# Designing a nanobody against the putative mRNA interferase YoeB

The target is a bacterial protein, the putative mRNA interferase YoeB, possibly just one domain of it: MIYTIITSKSAEDVIKKWKKSNPKLFKKYQKIYHELVDHPRTGIGHPEALVGGNSILYSRHITAHDRIIYEIHDDVITVLILDVEGHYNDK

The starting binder is a nanobody of 115 residues: QLQLVESGGGLVQAGGSMRLSCAASRNIGLSTMGWHRQAPGKQRELVAKIIYSHPIYADSVKGRFTISRDNTKNTVYLQMNSLKVEDTAVYYCAARPFGSSDYYWGQGTQVTVSS

Predicted complex (target, then binder):
């Protein structure tokens, strides 16, 4: 199944910063992105359904301090990359 | 908790238009919001949802219905044009707030399309 990826503005801004400042991290993000397109529930970063997520709300670790939070909408074959949790603590 | 209140339903002739509103009791920000409907004897089905800023429609309503939201009023809308008798149903607003795993549902509003 091939999922459409939607990215929130806040997550997009963080990812753009990684592309410039941290190429290794951006490469890890690209691998996660490819997995989200093809198999959003499995892959690197320990994909985990969040409490009460009902197979919809997931996280994956991308650094020791940050997680990518995303929603899987199987009814419309769409993934929303919602937030990078922990980036508020890095301000 | 989040409360959703639908309004705007009623009786309309086939070919007509109607706009439904759904007011949320608090800021719904990046929430996924949508409309489902249930006709008598049928299962509740998706009509439209808006994921972040991206609207998605059931095939049966594409080109006729438009979902939108006004975050300043914590409100989502469903504009229904070219209405058909088969659009007759109770329409339910649904939302899943940012970071939440639970959907919240409104009470429903009846839409009846007469031929």

The site is built around the target's strand residues I6, E71, H73, T78, L80 and L82, along with S8, K9, D75, V76 and a loop that includes G52, G53, N54 and I56. Residues are numbered sequentially along each chain, not by an antibody scheme. The structures and binding changes described here are a computational model's predictions, not experimental observations.

At the start, the nanobody's CDR2 loop sets I51, Y52, H54 and I56 against a largely nonpolar patch formed by target I6, V76, T78 and L80, while its K49 makes a salt bridge with target D75. T32 in CDR1 touches target H73. From CDR3, R96 pairs with target E71, F98 rests on target L82, and S101 reaches target G52 and G53. Each round tries one swap on the parent sequence, meaning the best design so far.

1. What does L30S do in the binder's CDR1? Computed binding goes down. L30 has no steady contact with the target, yet with serine there the model cannot place the nanobody with confidence. The contacts do not explain this, though leucine may help shape its own loop. L30 stays.

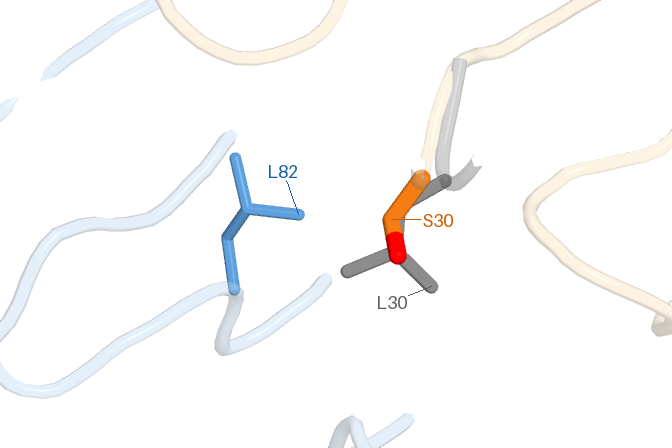
L30S near target L82, with the variant laid onto the parent's pose, the old side chain in gray, the new one in orange and the target's residues in blue. Throughout, dashed lines are the polar contacts of just the one model drawn; the description keeps to bonds found in a majority of the models.

2. How does H54D fare in CDR2? The variant is a poorer predicted binder. The binder's H54 lies against target I6, and the aspartate version has no reliable docking position. A likely reason is that a negative charge is costly to strip of water beside a hydrocarbon side chain. The parent sequence keeps its histidine.

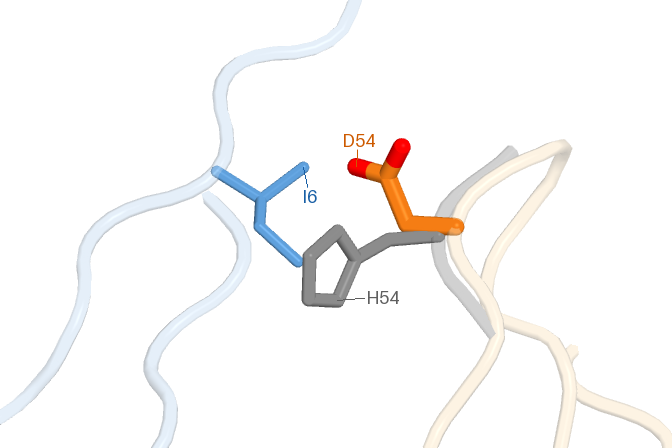
H54D beside target I6, with the variant laid onto the parent's pose.

3. What about I56F, a little further along CDR2? The predicted effect is positive. The binder's isoleucine reaches only target V76, whereas phenylalanine also covers target I6 and T78. The broad ring seems to bury more of this nonpolar surface, outweighing the loss of packing between binder S101 and target G52. I56F joins the parent sequence.

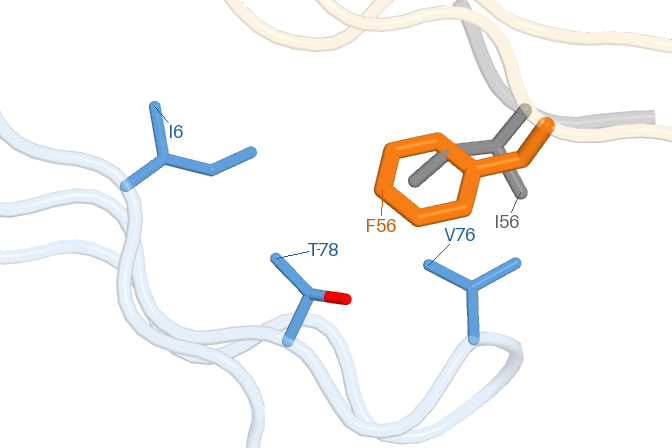
I56F with target I6, V76 and T78.

4. What happens when S101G removes a side chain from CDR3? Computed binding goes up. In the current parent sequence, S101 only grazes target G52 and G53. Glycine uses its backbone to form hydrogen bonds with the backbone of target G52 and with target N54. Its small size and wide range of backbone angles probably let the two loops fit more closely. S101G is carried forward alongside I56F.

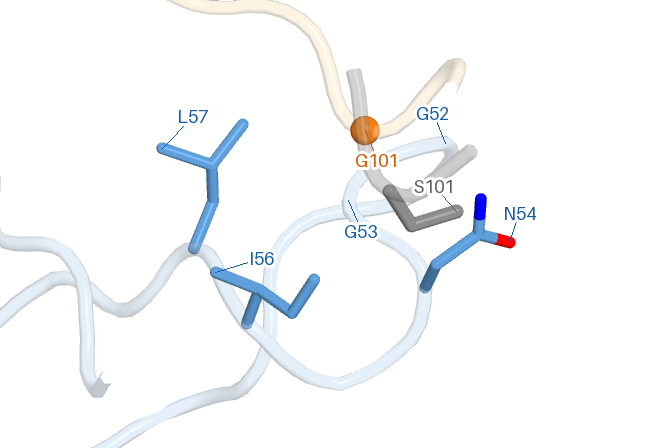
S101G with target G52, G53, N54, I56 and L57.

5. How does the binder respond to Y52S? It becomes a much poorer predicted binder. Y52 lies across target I6, S8 and L80 and forms a hydrogen bond with the backbone of target K9. With serine, no convincing complex emerges. Serine also has a hydroxyl, but presumably it can neither reach as far nor replace the ring's surface. The swap is dropped.

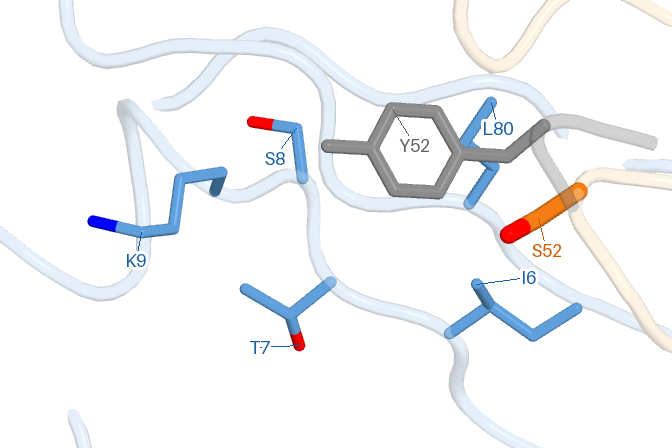
Y52S with target I6, T7, S8, K9 and L80.

6. What comes of T32H in CDR1? The variant is far inferior by the score. The binder's T32 sits against target H73, and with histidine the model is unsure where the nanobody belongs. The larger ring may crowd a spot that suits a compact side chain. T32 remains.

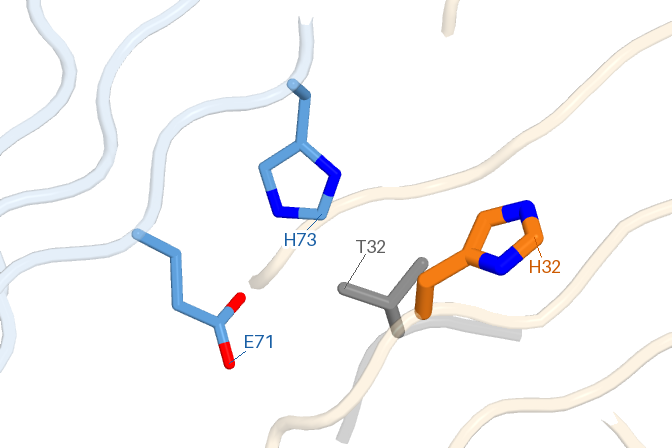
T32H near target E71 and H73.

7. What does F56L do at binder position 56? Computed binding goes down sharply. Leucine still meets target V76 and T78, but it loses phenylalanine's contact with target I6. Both side chains are hydrophobic, so the difference probably lies in the ring's reach and flat shape. The parent sequence keeps F56.

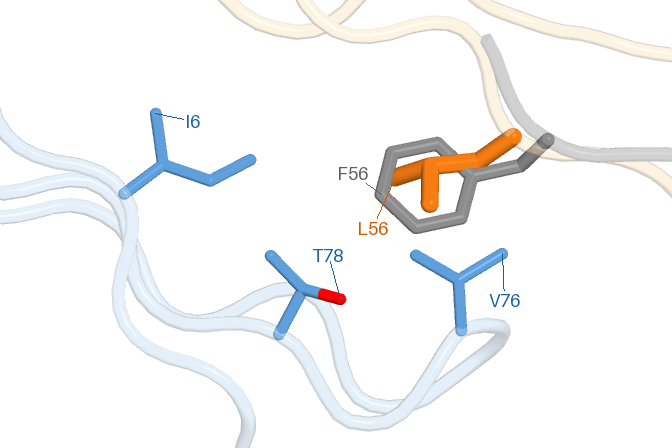
F56L with target I6, V76 and T78.

8. How does I51A turn out? The predicted effect is strongly negative. The binder's I51 nestles among target H73, T78 and L80, while the alanine variant cannot be docked reliably. Cutting the side chain back to a methyl group likely leaves a hollow in the middle of the interface. I51 stays.

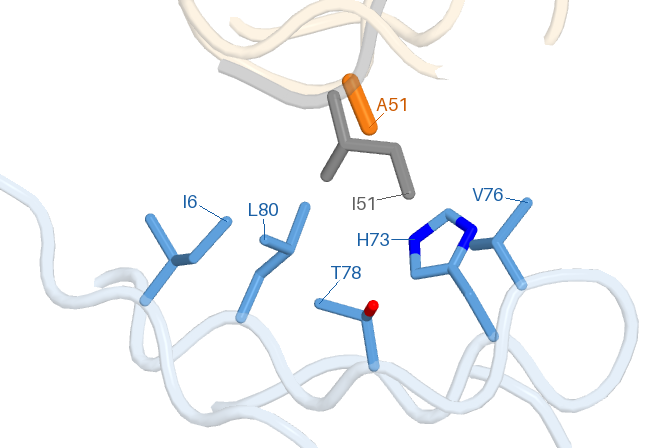
I51A with target I6, H73, V76, T78 and L80.

9. What if the binder takes H54F? Computed binding is about the same. Phenylalanine leans on target I6 just as histidine does, while nearby binder I51 gains contact with target I6 and loses it with target T78. Taken with round 2, this suggests that either ring serves here and that histidine's polar atoms add little. The parent sequence is unchanged.

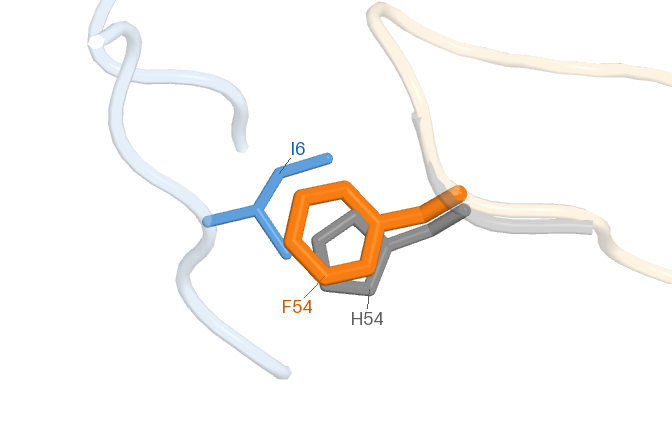
H54F beside target I6.

10. What is the effect of Y52G in CDR2? The variant is far inferior by the score. Glycine has no side chain to cover target I6, S8 and L80 or to reach the backbone of target K9, and the model finds no trustworthy arrangement. Added flexibility may also unsettle the loop. Unlike in round 4, glycine here replaces a side chain that is closely engaged with the target. Y52 is retained.

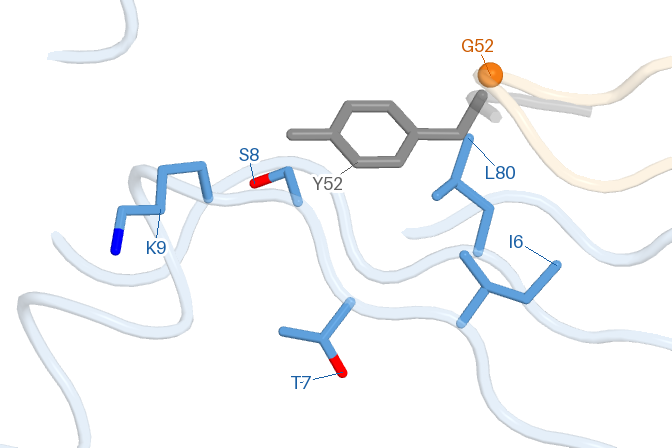
Y52G with target I6, T7, S8, K9 and L80.

11. How does the binder do with I51Y? Computed binding goes down steeply. Isoleucine's fit against target H73, T78 and L80 gives way to an uncertain placement of the whole nanobody. Tyrosine is probably too bulky for this space, and its hydroxyl may be hard to accommodate. The swap is not kept.

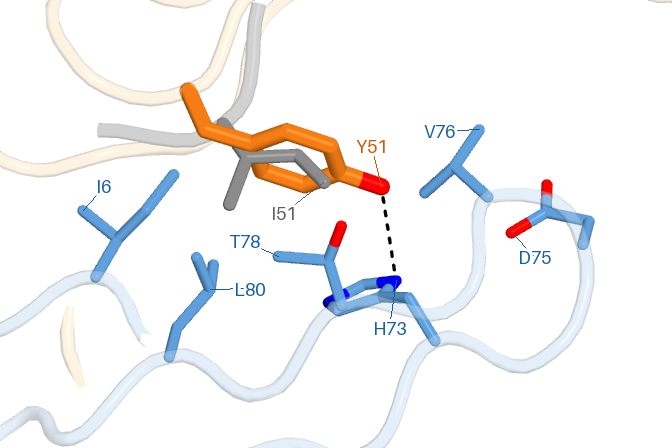
I51Y with target I6, H73, D75, V76, T78 and L80.

12. What follows from D102E in CDR3? The predicted effect is neutral. Aspartate brushes target N54, and the longer glutamate brushes target G52 instead. The charge is the same and both contacts are marginal, which may be why little changes. The parent sequence keeps D102.

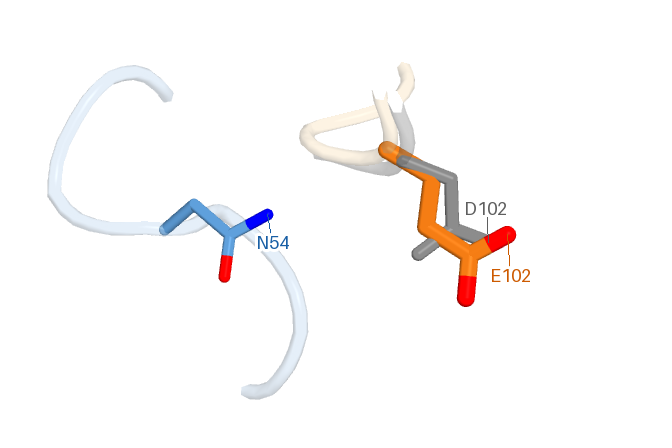
D102E near target N54.

13. Where does I51V leave the binder? It is about level with the parent sequence by the score. Valine, one carbon smaller, holds on to target H73 and L80 but no longer reaches target T78. Like isoleucine, it branches right next to the backbone, and that shared shape may preserve the essential fit. With no clear gain, I51 stays.

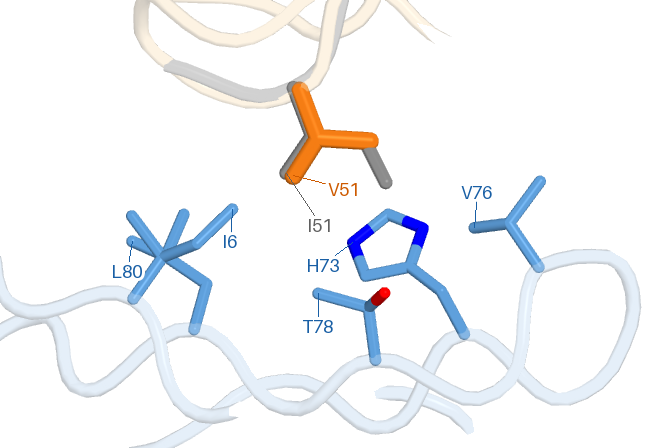
I51V with target I6, H73, V76, T78 and L80.

14. And what of I51L? This variant is a poorer predicted binder. Leucine touches target H73, T78 and L80, as isoleucine does, but binder T32 loses its contact with target H73. Leucine has the same atoms but branches one carbon further out, which may disturb the packing around it. The swap is set aside.

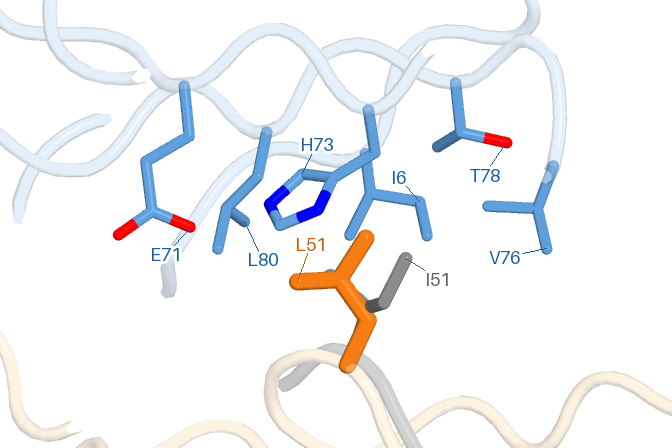
I51L with target I6, E71, H73, V76, T78 and L80.

15. What does Y52N bring to CDR2? The predicted effect is negative. Asparagine stays in touch with target L80, but gives up target I6 and S8 and the hydrogen bond to the backbone of target K9. The drop is smaller than with serine or glycine, perhaps because some packing survives. The binder keeps Y52.

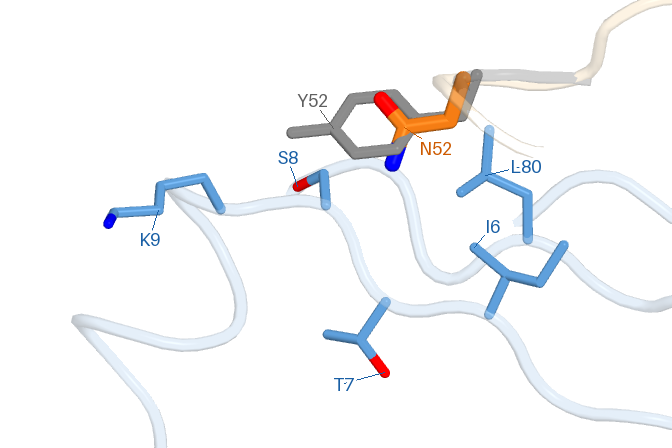
Y52N with target I6, T7, S8, K9 and L80.

16. How does Y52F, which removes just the hydroxyl, compare? Computed binding goes down a long way. Although the ring remains, the model no longer settles on a dependable complex. This points to the hydrogen bond with the backbone of target K9 as important, and the earlier swaps suggest that ring and hydroxyl are needed together. The contacts do not explain why asparagine does less harm. Y52 stays in the parent sequence.

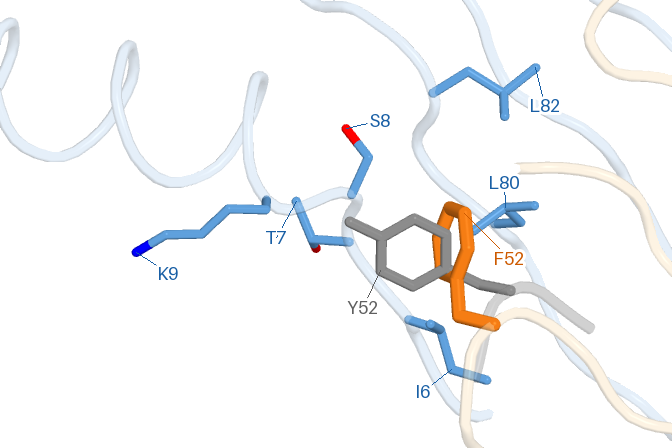
Y52F with target I6, T7, S8, K9, L80 and L82.

17. What happens with F98P in CDR3? The variant is a better predicted binder. Phenylalanine rests on target L82, while proline only skims target E71 and L82, so direct contact does not account for the gain. Proline restricts the backbone and may hold CDR3 in a shape that suits the site. F98P enters the parent sequence.

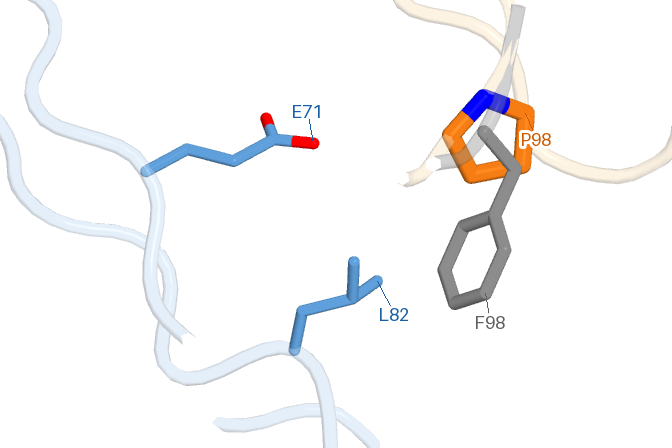
F98P with target E71 and L82.

18. How does F56S play out in the binder? It is inferior by the score. Serine keeps the contact with target V76 but loses target I6 and T78, which fits the idea that this patch prefers a broad ring. Why leucine costs more in round 7, on an earlier parent sequence, is not clear from the contacts. F56 is retained.

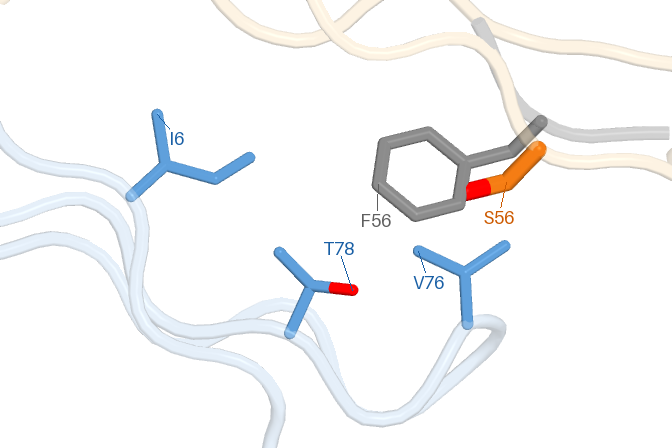
F56S with target I6, V76 and T78.

The best design overall carries I56F, S101G and F98P: QLQLVESGGGLVQAGGSMRLSCAASRNIGLSTMGWHRQAPGKQRELVAKIIYSHPFYADSVKGRFTISRDNTKNTVYLQMNSLKVEDTAVYYCAARPPGSGDYYWGQGTQVTVSS

It is a far better predicted binder than the starting nanobody, although the model is only moderately confident of its interface.

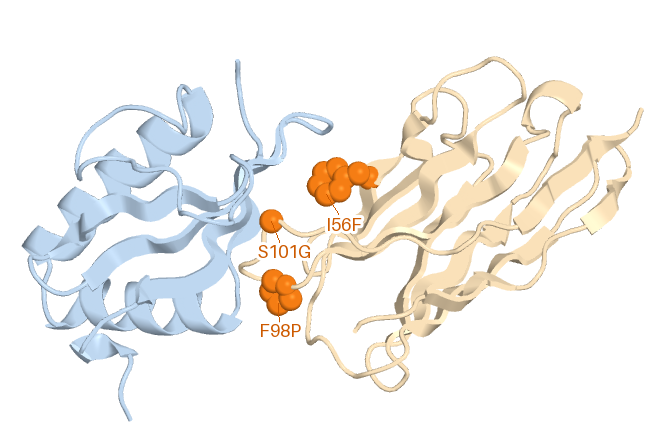
The whole final complex, with the target in pale blue, the binder in pale orange and the side chains that differ from the start as orange spheres.

The predictions favor a binder whose CDR2 closely covers target I6, V76, T78 and L80. At binder position 51 they favor isoleucine or valine, while alanine, leucine and tyrosine all lower computed binding. Position 52 does best with tyrosine, which offers both a ring for packing and a hydroxyl for the backbone of target K9. Position 56 does best with phenylalanine, the only residue tried there that reaches target I6. Position 54 accepts histidine or phenylalanine, but aspartate is disfavored.

Polar contacts surround that core in the final model. Binder K49 forms a salt bridge with target D75, binder R96 forms one with target E71, and both make hydrogen bonds to target H73. The backbone of binder G99 also bonds to target E71. These positions are never swapped, so their importance is untested. Elsewhere in CDR3, the predictions favor proline at 98 and glycine at 101, whose backbone meets target G52 and N54, while aspartate and glutamate do equally well at 102. They also argue against putting histidine at binder position 32 or serine at 30, even though L30 makes no steady contact with the target.